# Shaping a minibinder against glutathione S-transferase kappa 1

A methionine projects from a helix of *Caenorhabditis elegans* glutathione S-transferase kappa 1, offering a flexible, nonpolar surface to the aromatic rings of a 77-residue minibinder. Every structure and outcome described here comes from computation, and none from experiment.

Target sequence: MPKLPRIDFYFDVISPYSYIAFEVFQKLETQWKGVTIRYIPFFLGAVMKESGNRPPAMLPARSIMMMTDLKRTAKFWDIPLTPPPLFMEWIKKYRTTGAMKVLLVLQEQDKELMLRAAREMWVRLWSRSEKIFEDQDFVEVLKAVGVKNPEQIVEKSKDEKYIKILMENTNKGVDLMAYGAPWINVHTEDGSEHSFFGSDRFHLIADLLQQPQPLPDRLFGQKSKL

Starting binder: MSEEEEKLHEEIMAILKEKFKTMTPSEKIKVFYYVALLAYWKAPESELAKSIARSAGKLLTEEDLEEFYNGSSYFKL

This is the structural model for those sequences.
Amino acid sequence: MPKLPRIDFYFDVISPYSYIAFEVFQKLETQWKGVTIRYIPFFLGAVMKESGNRPPAMLPARSIMMMTDLKRTAKFWDIPLTPPPLFMEWIKKYRTTGAMKVLLVLQEQDKELMLRAAREMWVRLWSRSEKIFEDQDFVEVLKAVGVKNPEQIVEKSKDEKYIKILMENTNKGVDLMAYGAPWINVHTEDGSEHSFFGSDRFHLIADLLQQPQPLPDRLFGQKSKL
Amino acid sequence: MSEEEEKLHEEIMAILKEKFKTMTPSEKIKVFYYVALLAYWKAPESELAKSIARSAGKLLTEEDLEEFYNGSSYFKL
Repeated sequence: MPKLPRIDFYFDVISPYSYIAFEVFQKLETQWKGVTIRYIPFFLGAVMKESGNRPPAMLPARSIMMMTDLKRTAKFWDIPLTPPPLFMEWIKKYRTTGAMKVLLVLQEQDKELMLRAAREMWVRLWSRSEKIFEDQDFVEVLKAVGVKNPEQIVEKSKDEKYIKILMENTNKGVDLMAYGAPWINVHTEDGSEHSFFGSDRFHLIADLLQQPQPLPDRLFGQKSKL
Repeated sequence: MSEEEEKLHEEIMAILKEKFKTMTPSEKIKVFYYVALLAYWKAPESELAKSIARSAGKLLTEEDLEEFYNGSSYFKL
């Protein structure tokens, strides 16, 4: 029997372009038919180290471009983004491995709960300029999405199992030659694989999978008779 | 930009260059980030602010960037 096409979406909550791709894929769950989307937490810091890639901010020109590009891309998709003023202080001091491990605990229990928590983490960091790096931050995220025992989830995330899963997912991305986030690997019905980087390739993915071109909600459902 | 804005740009950059002489790489990178965020996100209509942000970025050396990112917790394993 032919297998359904599958998209493996590798993400890290540190990445604002991963947030944009997340929201687009959530829309595509309803706009597209017969495509499975897997949401795979990985650690972008390790991906960059293993590939030899450098963060965009290592080049001031890319930092400038990202400020303008991120703003207009978020506007196009109707995503409320504001880069946190303290972002550079936070990457100096913190990592997202704790946040990603909390998501892995949730993913084991309830995939939809994990997706709500990931969105809340992005909204905290990239819409409200709030931290997502320490246990109390995780407790607040978990409360916001309706988890009844948030401290138990955070404690469970410290089990060595979850850093191992995170690094397994990260290594799978590296084996696909990932150098950034989001990393998107598409398995077609005929068994071929195709990788895409970033949040500006959805039109090519749609063409590859013979699906409708993705649209933001304000444009979705507009008829040709308009 | 107007002549007044170009003069102001030169004055601001002279001050920033002098301040950078005593700043750590981490401080310089944070200043650049703040100036770029303010220029391109908060006041994108201001060509003066964007000119300052671009010029501040050009003051950063490869050594500044390397020291900041190699010393940042996010990229250590």

That methionine, target Met67, lies against binder helix 2, as do target Pro83 and Pro85. Binder helix 4 covers target Pro55 and Met58, and the binder's terminal loop runs along target Ile91 to Arg95. Each variant is made from, and compared with, the best design so far, called the parent.

## Helix 2 and helix 4

The first variant changes binder isoleucine 29 to valine and lysine 30 to alanine, both in helix 2. Ile29 only grazes target Met88, while Lys30 rests against target Glu89. The variant is predicted to bind more tightly and becomes the parent. Val29 now packs against Met88, Ala30 makes little contact, and binder Ser26 gains a hydrogen bond to target Lys92. Smaller side chains may let the helix settle closer, although neither substitution can be credited alone.

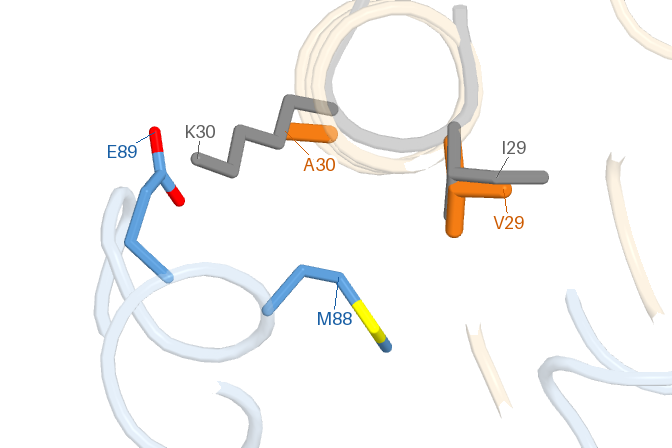
Isoleucine 29 to valine and lysine 30 to alanine near target Met88 and Glu89, with old side chains gray, new ones orange and target residues blue. Each close-up shows one of several predicted models, with close polar atoms joined by dashes; the text counts only contacts that most of the models share.

Next, lysine 42 to histidine accompanies tyrosine 69 to threonine. Lys42 scarcely reaches target Thr82, whereas Tyr69, in helix 4, covers target Arg54, Pro55 and Met58. The pair is predicted to be damaging. His42 stays peripheral and Thr69 keeps only Pro55, suggesting that a short side chain cannot replace the broad ring.

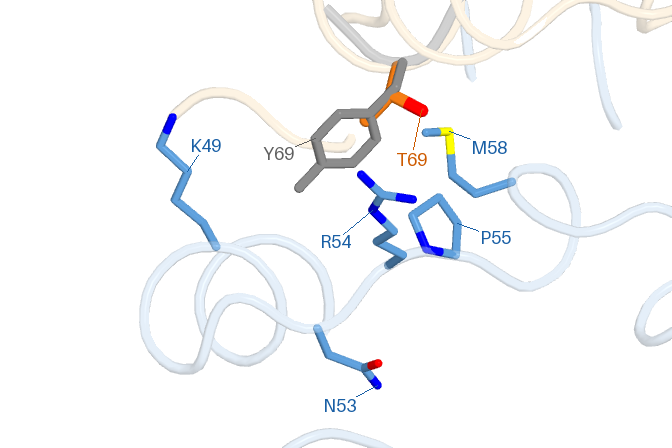
Tyrosine 69 to threonine near target Arg54, Pro55 and Met58.

## The terminal loop and the surface around target Lys92

Leucine 77 to glutamine alters the binder's last residue, which touches target Ala46 and hydrogen-bonds through its backbone to target Arg95. Predicted binding is about the same, and the parent stays. Gln77 instead meets target Lys49 and hydrogen-bonds to target Glu50, apparently an even trade.

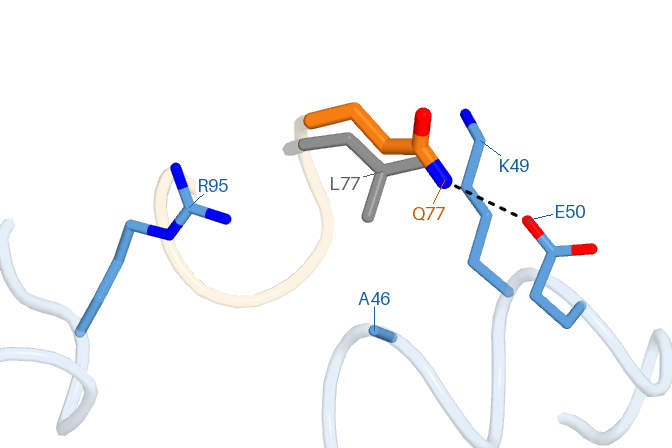
Leucine 77 to glutamine among target Ala46, Lys49, Glu50 and Arg95.

Another variant combines serine 26 to glutamate with serine 73 to glutamate. Ser26 hydrogen-bonds to target Lys92, and Ser73 to the backbone of target Lys92 and Lys93. The substitutions are predicted to be tolerated, without gain, and are not kept. Glu26 forms a salt bridge with Lys92, and Glu73 with target Arg95. Such charge pairs may only repay the cost of displacing water.

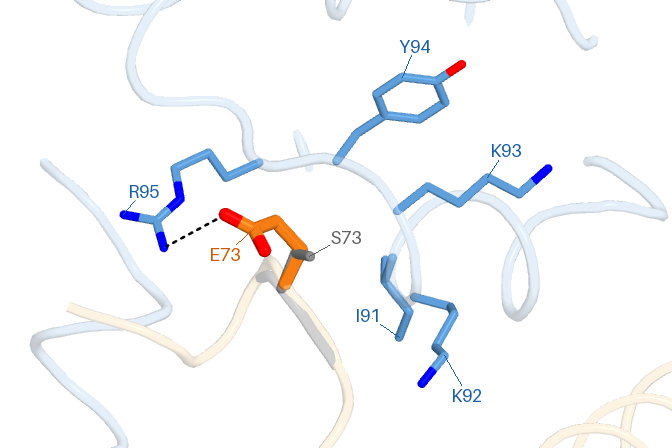
Serine 73 to glutamate beside target Ile91 through Arg95.

Glycine 71 to tyrosine places a ring in helix 4, where glycine hardly touches target Lys92. The prediction shows little change, so glycine remains. Tyr71 hydrogen-bonds to Lys92 through its backbone, but the ring finds no steady partner, which may explain the lack of benefit.

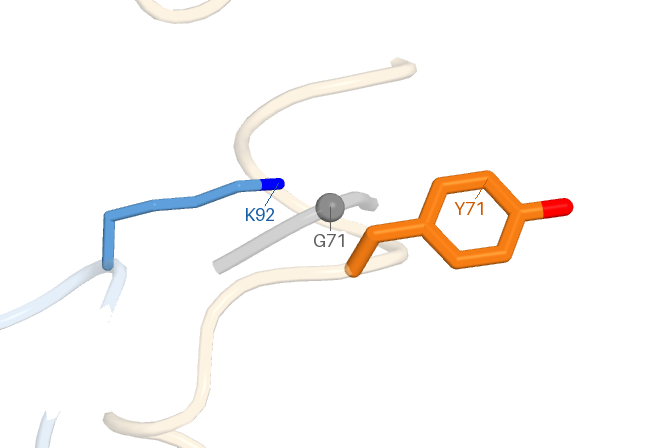
Glycine 71 to tyrosine beside target Lys92.

## The surface from target Met58 to Lys71

Alanine 30 to methionine, tryptophan 41 to phenylalanine, isoleucine 52 to valine and serine 72 to alanine come together. Trp41 nestles among target Met67, Leu70, Lys71 and Leu81 to Pro83. Ala30 grazes target Met88 and Glu89, Ser72 grazes target Ile91 and Lys92, and Ile52 has no steady contact. The combination is predicted to be neutral and is set aside. Phe41 keeps all of tryptophan's partners, so a smaller ring appears sufficient. Met30 reaches Met88, Glu89 and Lys92, but binder Val29 loses Met88.

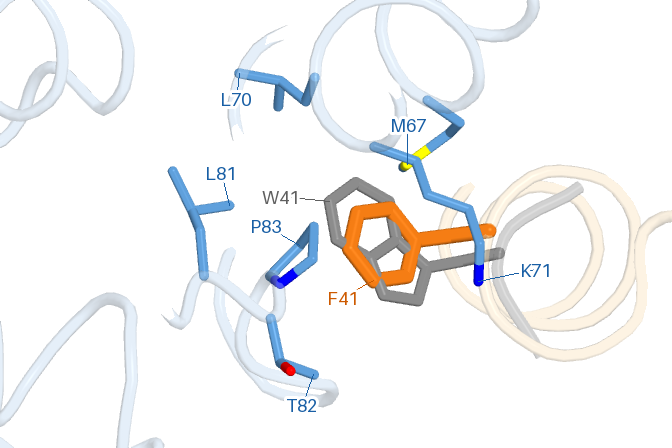
Tryptophan 41 to phenylalanine among target Met67, Leu70, Lys71 and Pro83.

Phenylalanine 32 to serine is paired with leucine 65 to tyrosine. Phe32, in helix 2, covers target Pro60, Ser63 and Ile64, while Leu65, in helix 4, rests on target Met58. This variant is predicted to bind more weakly. Tyr65 retains Met58 and hydrogen-bonds to the backbone of target Ala57, but Ser32 has no steady contact. Uncovering the nonpolar patch is a plausible cause, though the bulkier Tyr65 may contribute.

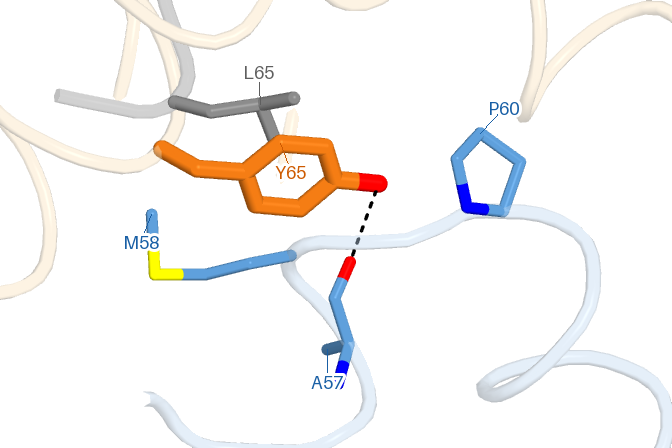
Leucine 65 to tyrosine near target Ala57, Met58 and Pro60.

A broader variant changes tyrosine 33 to glutamine, glycine 57 to methionine, leucine 65 to tryptophan and tyrosine 69 to lysine. Tyr33 sits among target Met67, Pro85, Phe87 and Met88 and hydrogen-bonds to the backbone of target Pro84. Gly57 skims target Pro60, Leu65 touches target Met58, and Tyr69 spans target Arg54, Pro55 and Met58. The set is predicted to be severely damaging. Gln33 hydrogen-bonds to target Ser63 but keeps only Met88 of its former partners, and Lys69 brings positive charge close to Arg54. Lost aromatic packing and repulsion probably outweigh the contacts Met57 and Trp65 make with Pro60.

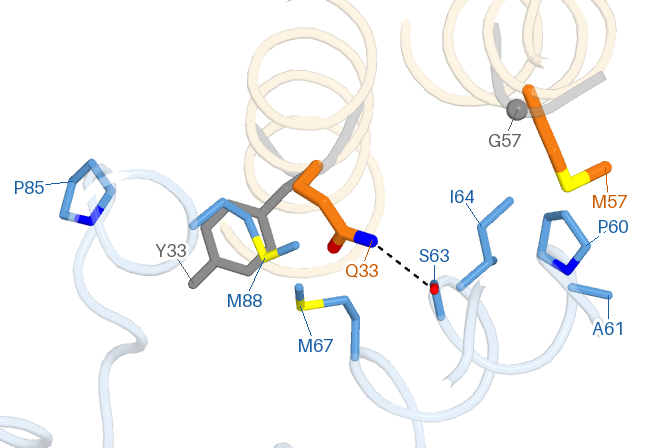
Tyrosine 33 to glutamine and glycine 57 to methionine near target Pro60, Ser63, Met67, Pro85 and Met88.

Leucine 65 to tryptophan then appears alone, replacing the side chain on target Met58. Weaker binding is predicted. Trp65 touches target Ala57 and Met58, but binder Tyr69 loses Met58 and binder Phe32 loses target Ile64. The large ring seems to disturb the packing around it.

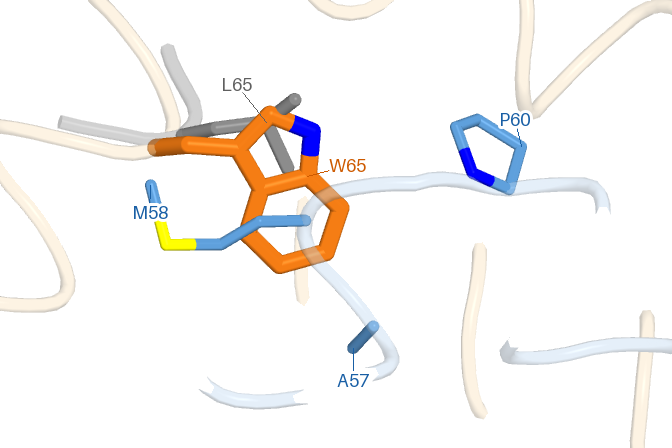
Leucine 65 to tryptophan near target Ala57, Met58 and Pro60.

## The charged edge from target Glu89 to Arg95

In the terminal loop, serine 72 to valine joins lysine 76 to glutamate. Ser72 lightly brushes target Ile91 and Lys92, and the Lys76 backbone hydrogen-bonds to target Arg95. Together they are predicted to be damaging. Val72 packs against Ile91 and Glu76 adds a salt bridge to Arg95, yet binder Tyr74 loses its packing against target Phe43 and its hydrogen bond to target Thr96. The new contacts may pull the loop out of position.

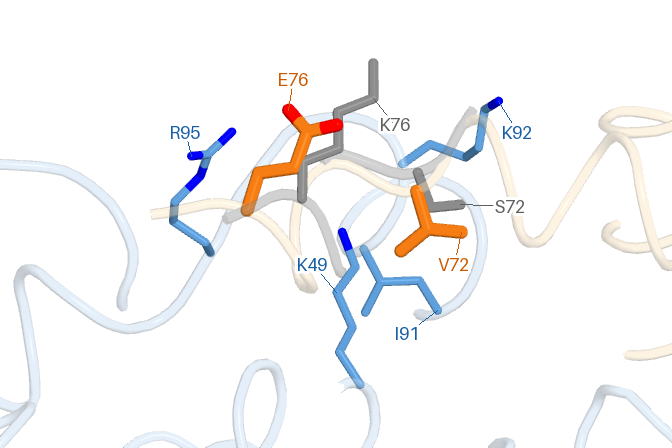
Serine 72 to valine and lysine 76 to glutamate near target Ile91, Lys92 and Arg95.

Tyrosine 34 to arginine replaces a helix 2 ring that lies against target Pro85. The substitution is predicted to be advantageous and is carried forward. Arg34 preserves that packing, hydrogen-bonds to the Pro85 backbone and forms a salt bridge with target Glu89. Arginine probably suits this spot because its nonpolar stem covers the proline while its charged tip reaches nearby oxygens.

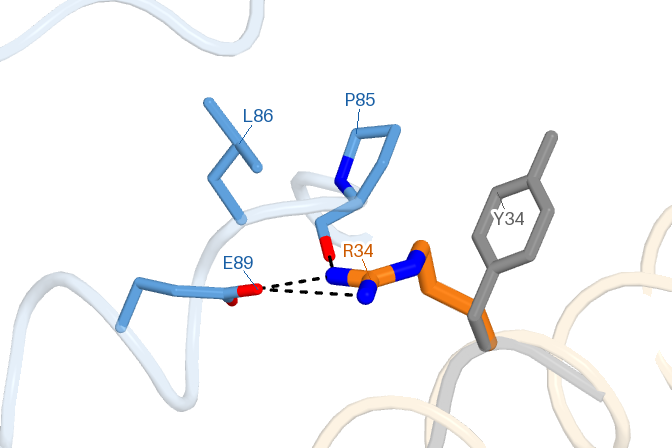
Tyrosine 34 to arginine beside target Pro85, Leu86 and Glu89.

Serine 26 to lysine alters a hydrogen-bonding partner of target Lys92. The variant is predicted to bind more weakly than the new parent. Lys26 still touches Lys92, but the hydrogen bond is gone. Neighboring positive charges are a likely penalty, consistent with the earlier tolerance of glutamate here.

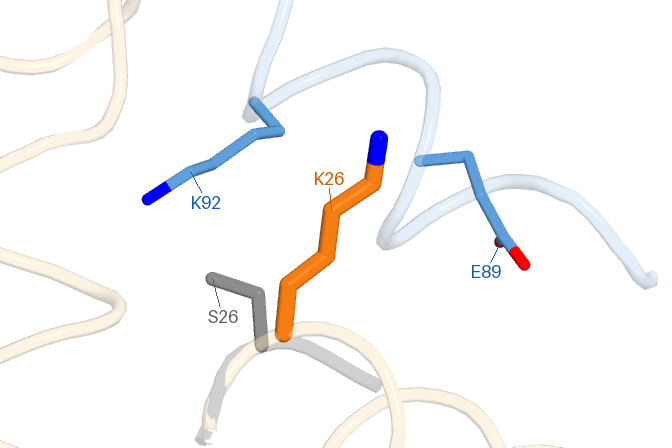
Serine 26 to lysine near target Glu89 and Lys92.

## The end of helix 2 and the binder's C-terminus

Valine 35 to leucine is combined with tryptophan 41 to phenylalanine, serine 72 to alanine and leucine 77 to glutamine. Val35 has no steady target contact, Trp41 lies between target Met67 and Pro83, Ser72 grazes target Ile91 and Lys92, and Leu77 touches target Ala46 and Lys49. Slightly tighter binding is predicted, making this the parent. Gln77 keeps only Lys49, the other substituted positions behave as before, and binder Ser73 gains a backbone hydrogen bond to Ile91. The contacts do not clearly explain the small gain or assign it to one substitution.

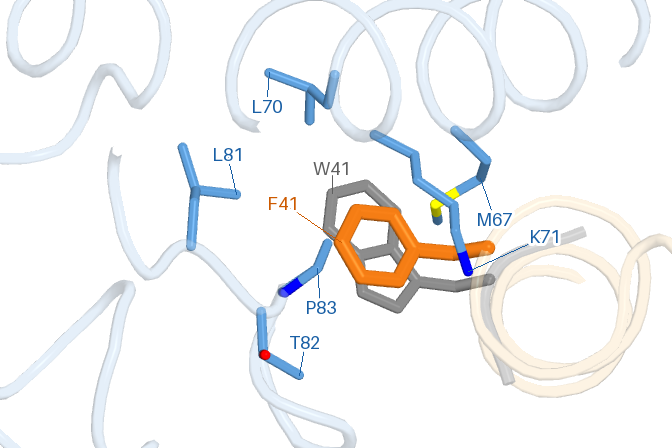
Tryptophan 41 to phenylalanine beside target Met67, Leu81, Thr82 and Pro83.

Tyrosine 40 to glycine and glutamine 77 to glutamate replace residues resting on target Ile64 and Lys49, respectively. The pair is predicted to be tolerated, and the parent is retained. Both new residues make only faint contact, but binder Ala36 and Ala53 now meet Ile64, perhaps compensating for the missing ring.

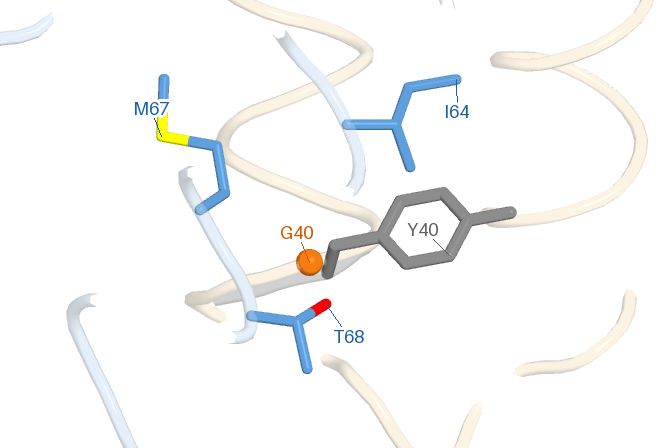
Tyrosine 40 to glycine near target Ile64, Met67 and Thr68.

Glutamine 77 to glutamate recurs with glutamate 6 to lysine, proline 25 to alanine and serine 51 to alanine. Of the original residues, only Gln77 steadily touches the target, at Lys49. Predicted binding hardly moves, and nothing is adopted. Glu77 forms a salt bridge with Lys49 and a backbone hydrogen bond to target Arg95, while the others remain outside the interface. A chain end may be too mobile to profit from these bonds.

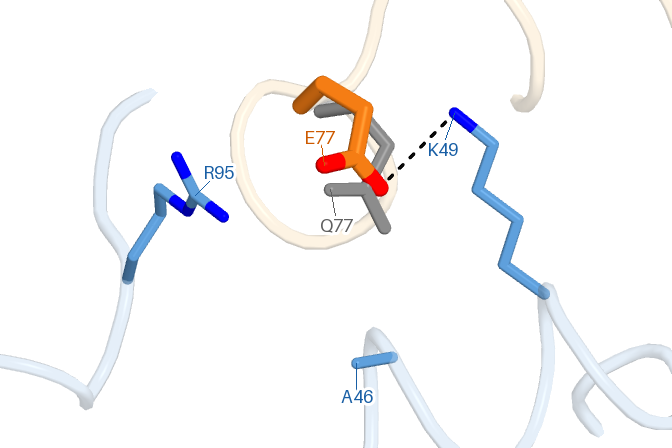
Glutamine 77 to glutamate near target Ala46, Lys49 and Arg95.

Tyrosine 40 to tryptophan enlarges the ring lying on target Ile64. The substitution is predicted to be neutral, so tyrosine stays. Trp40 packs against the same residue, and together with the glycine variant this suggests that size matters little here.

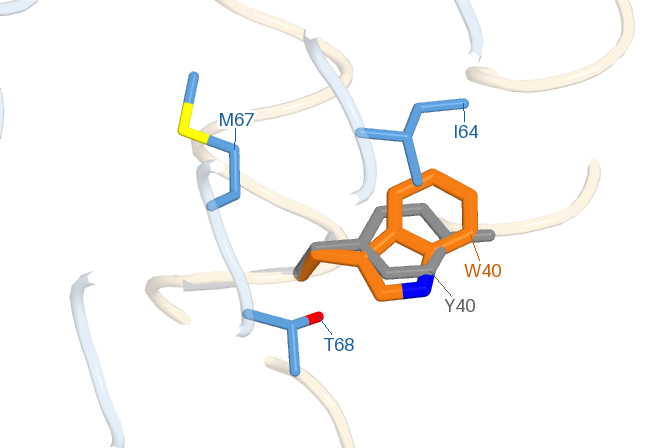
Tyrosine 40 to tryptophan near target Ile64, Met67 and Thr68.

## The pocket around binder Tyr74

One variant changes leucine 37 to glutamate, tyrosine 69 to phenylalanine, tyrosine 74 to phenylalanine and glutamine 77 to proline. Leu37 covers target Met67, Pro83 and Pro85; Tyr69 covers target Arg54, Pro55 and Met58; and Gln77 touches target Lys49. Tyr74 sits among target Ile14, Phe43, Gly45, Ile91 and Arg95, hydrogen-bonding to target Asp12 and Thr96. The combination is predicted to bind more weakly. Phe74 loses the Asp12 and Thr96 bonds and shifts toward target Leu44 and Met48, while Pro77 takes up Phe43. Phe69 trades Arg54 for target Ala57, and Glu37 loses Pro85. Both the rearranged loop and a charge on a nonpolar surface could be responsible.

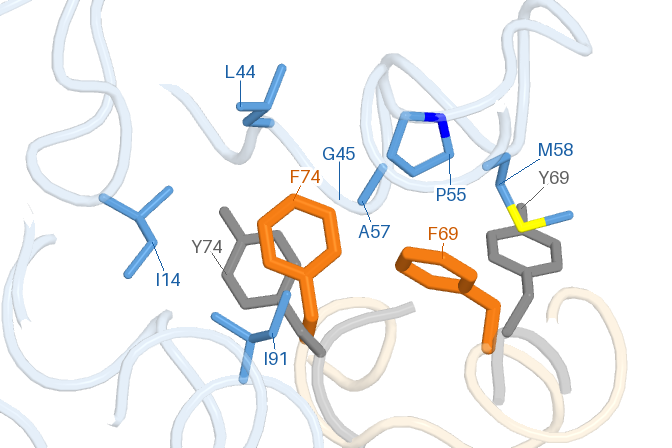
Tyrosine 74 to phenylalanine and tyrosine 69 to phenylalanine near target Ile14, Leu44, Pro55, Met58 and Ile91.

Tyrosine 74 to phenylalanine next accompanies arginine 54 to tyrosine, phenylalanine 68 to isoleucine and lysine 76 to glutamate. In the parent, Tyr74 fills its pocket, binder Arg54 skims target Ile64, Phe68 packs against target Met88 and Ile91, and the Lys76 backbone bonds to target Arg95. This set is predicted to be slightly damaging. Tyr54 stays marginal, Glu76 pairs with Arg95, Ile68 exchanges Ile91 for target Pro55, and Phe74 again shifts toward target Leu44 and Met48. Altered packing around the pocket may account for the small loss.

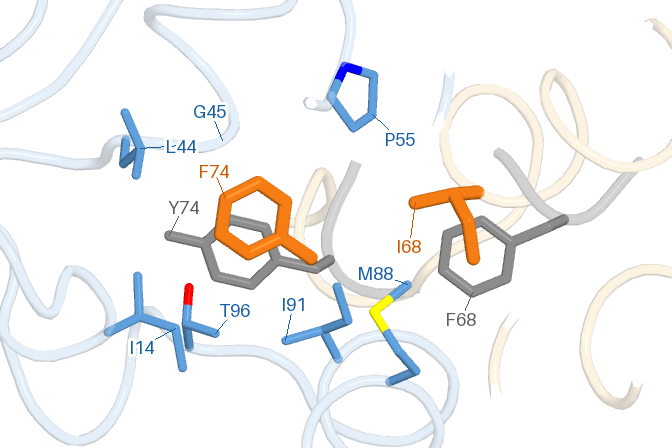
Tyrosine 74 to phenylalanine and phenylalanine 68 to isoleucine near target Ile14, Pro55, Met88 and Ile91.

Tyrosine 74 to phenylalanine also appears with arginine 34 to lysine, leucine 37 to glutamine and tyrosine 40 to phenylalanine. Besides the pocket, these affect the contacts of Arg34 with target Pro85 and Glu89, Leu37 with target Met67, Pro83 and Pro85, and Tyr40 with target Ile64. The variant is predicted to bind about as tightly as the parent, which stands. Lys34 keeps the salt bridge, Gln37 gives up Pro85 but hydrogen-bonds to the Pro83 backbone, and Phe40 keeps Ile64. Phe74 retains tyrosine's packing and backbone bonds, suggesting that the ring's placement matters more than its hydroxyl.

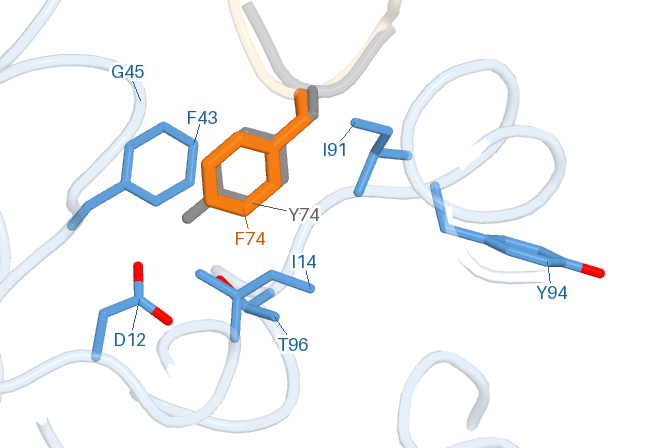
Tyrosine 74 to phenylalanine among target Asp12, Ile14, Phe43, Ile91 and Thr96.

## The whole interface

The best design carries isoleucine 29 to valine, lysine 30 to alanine, tyrosine 34 to arginine, valine 35 to leucine, tryptophan 41 to phenylalanine, serine 72 to alanine and leucine 77 to glutamine. It is predicted to bind far more tightly than the starting binder, through a confidently modelled interface.

Final binder: MSEEEEKLHEEIMAILKEKFKTMTPSEKVAVFYRLALLAYFKAPESELAKSIARSAGKLLTEEDLEEFYNGASYFKQ

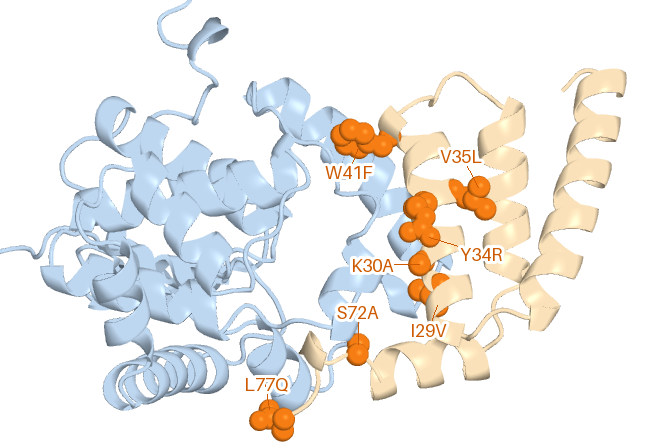
The final complex, with the target pale blue, the binder pale orange and side chains that differ from the start as orange spheres.

The predictions favor a nonpolar face on binder helix 2, with aromatic rings at 32, 33 and 41 and an uncharged residue at 37, covering the target around Ile64, Met67 and Pro85. They favor small residues at 29 and 30 as a pair, a positive side chain at 34 facing target Glu89, and a hydrogen-bond acceptor at 26 facing target Lys92. Elsewhere they favor leucine at 65, aromatic rings at 68 and 69, and a well-seated ring at 74, with the loop backbone paired along target Ile91 to Arg95. Several of these preferences rest on combined substitutions. Binder positions 40 and 77 accept varied side chains.

The predictions argue against lysine at 26, bulky rings at 65, replacing the rings at 32, 33 or 69 with polar or charged chains, and adding salt bridges that disturb the seating of binder Tyr74.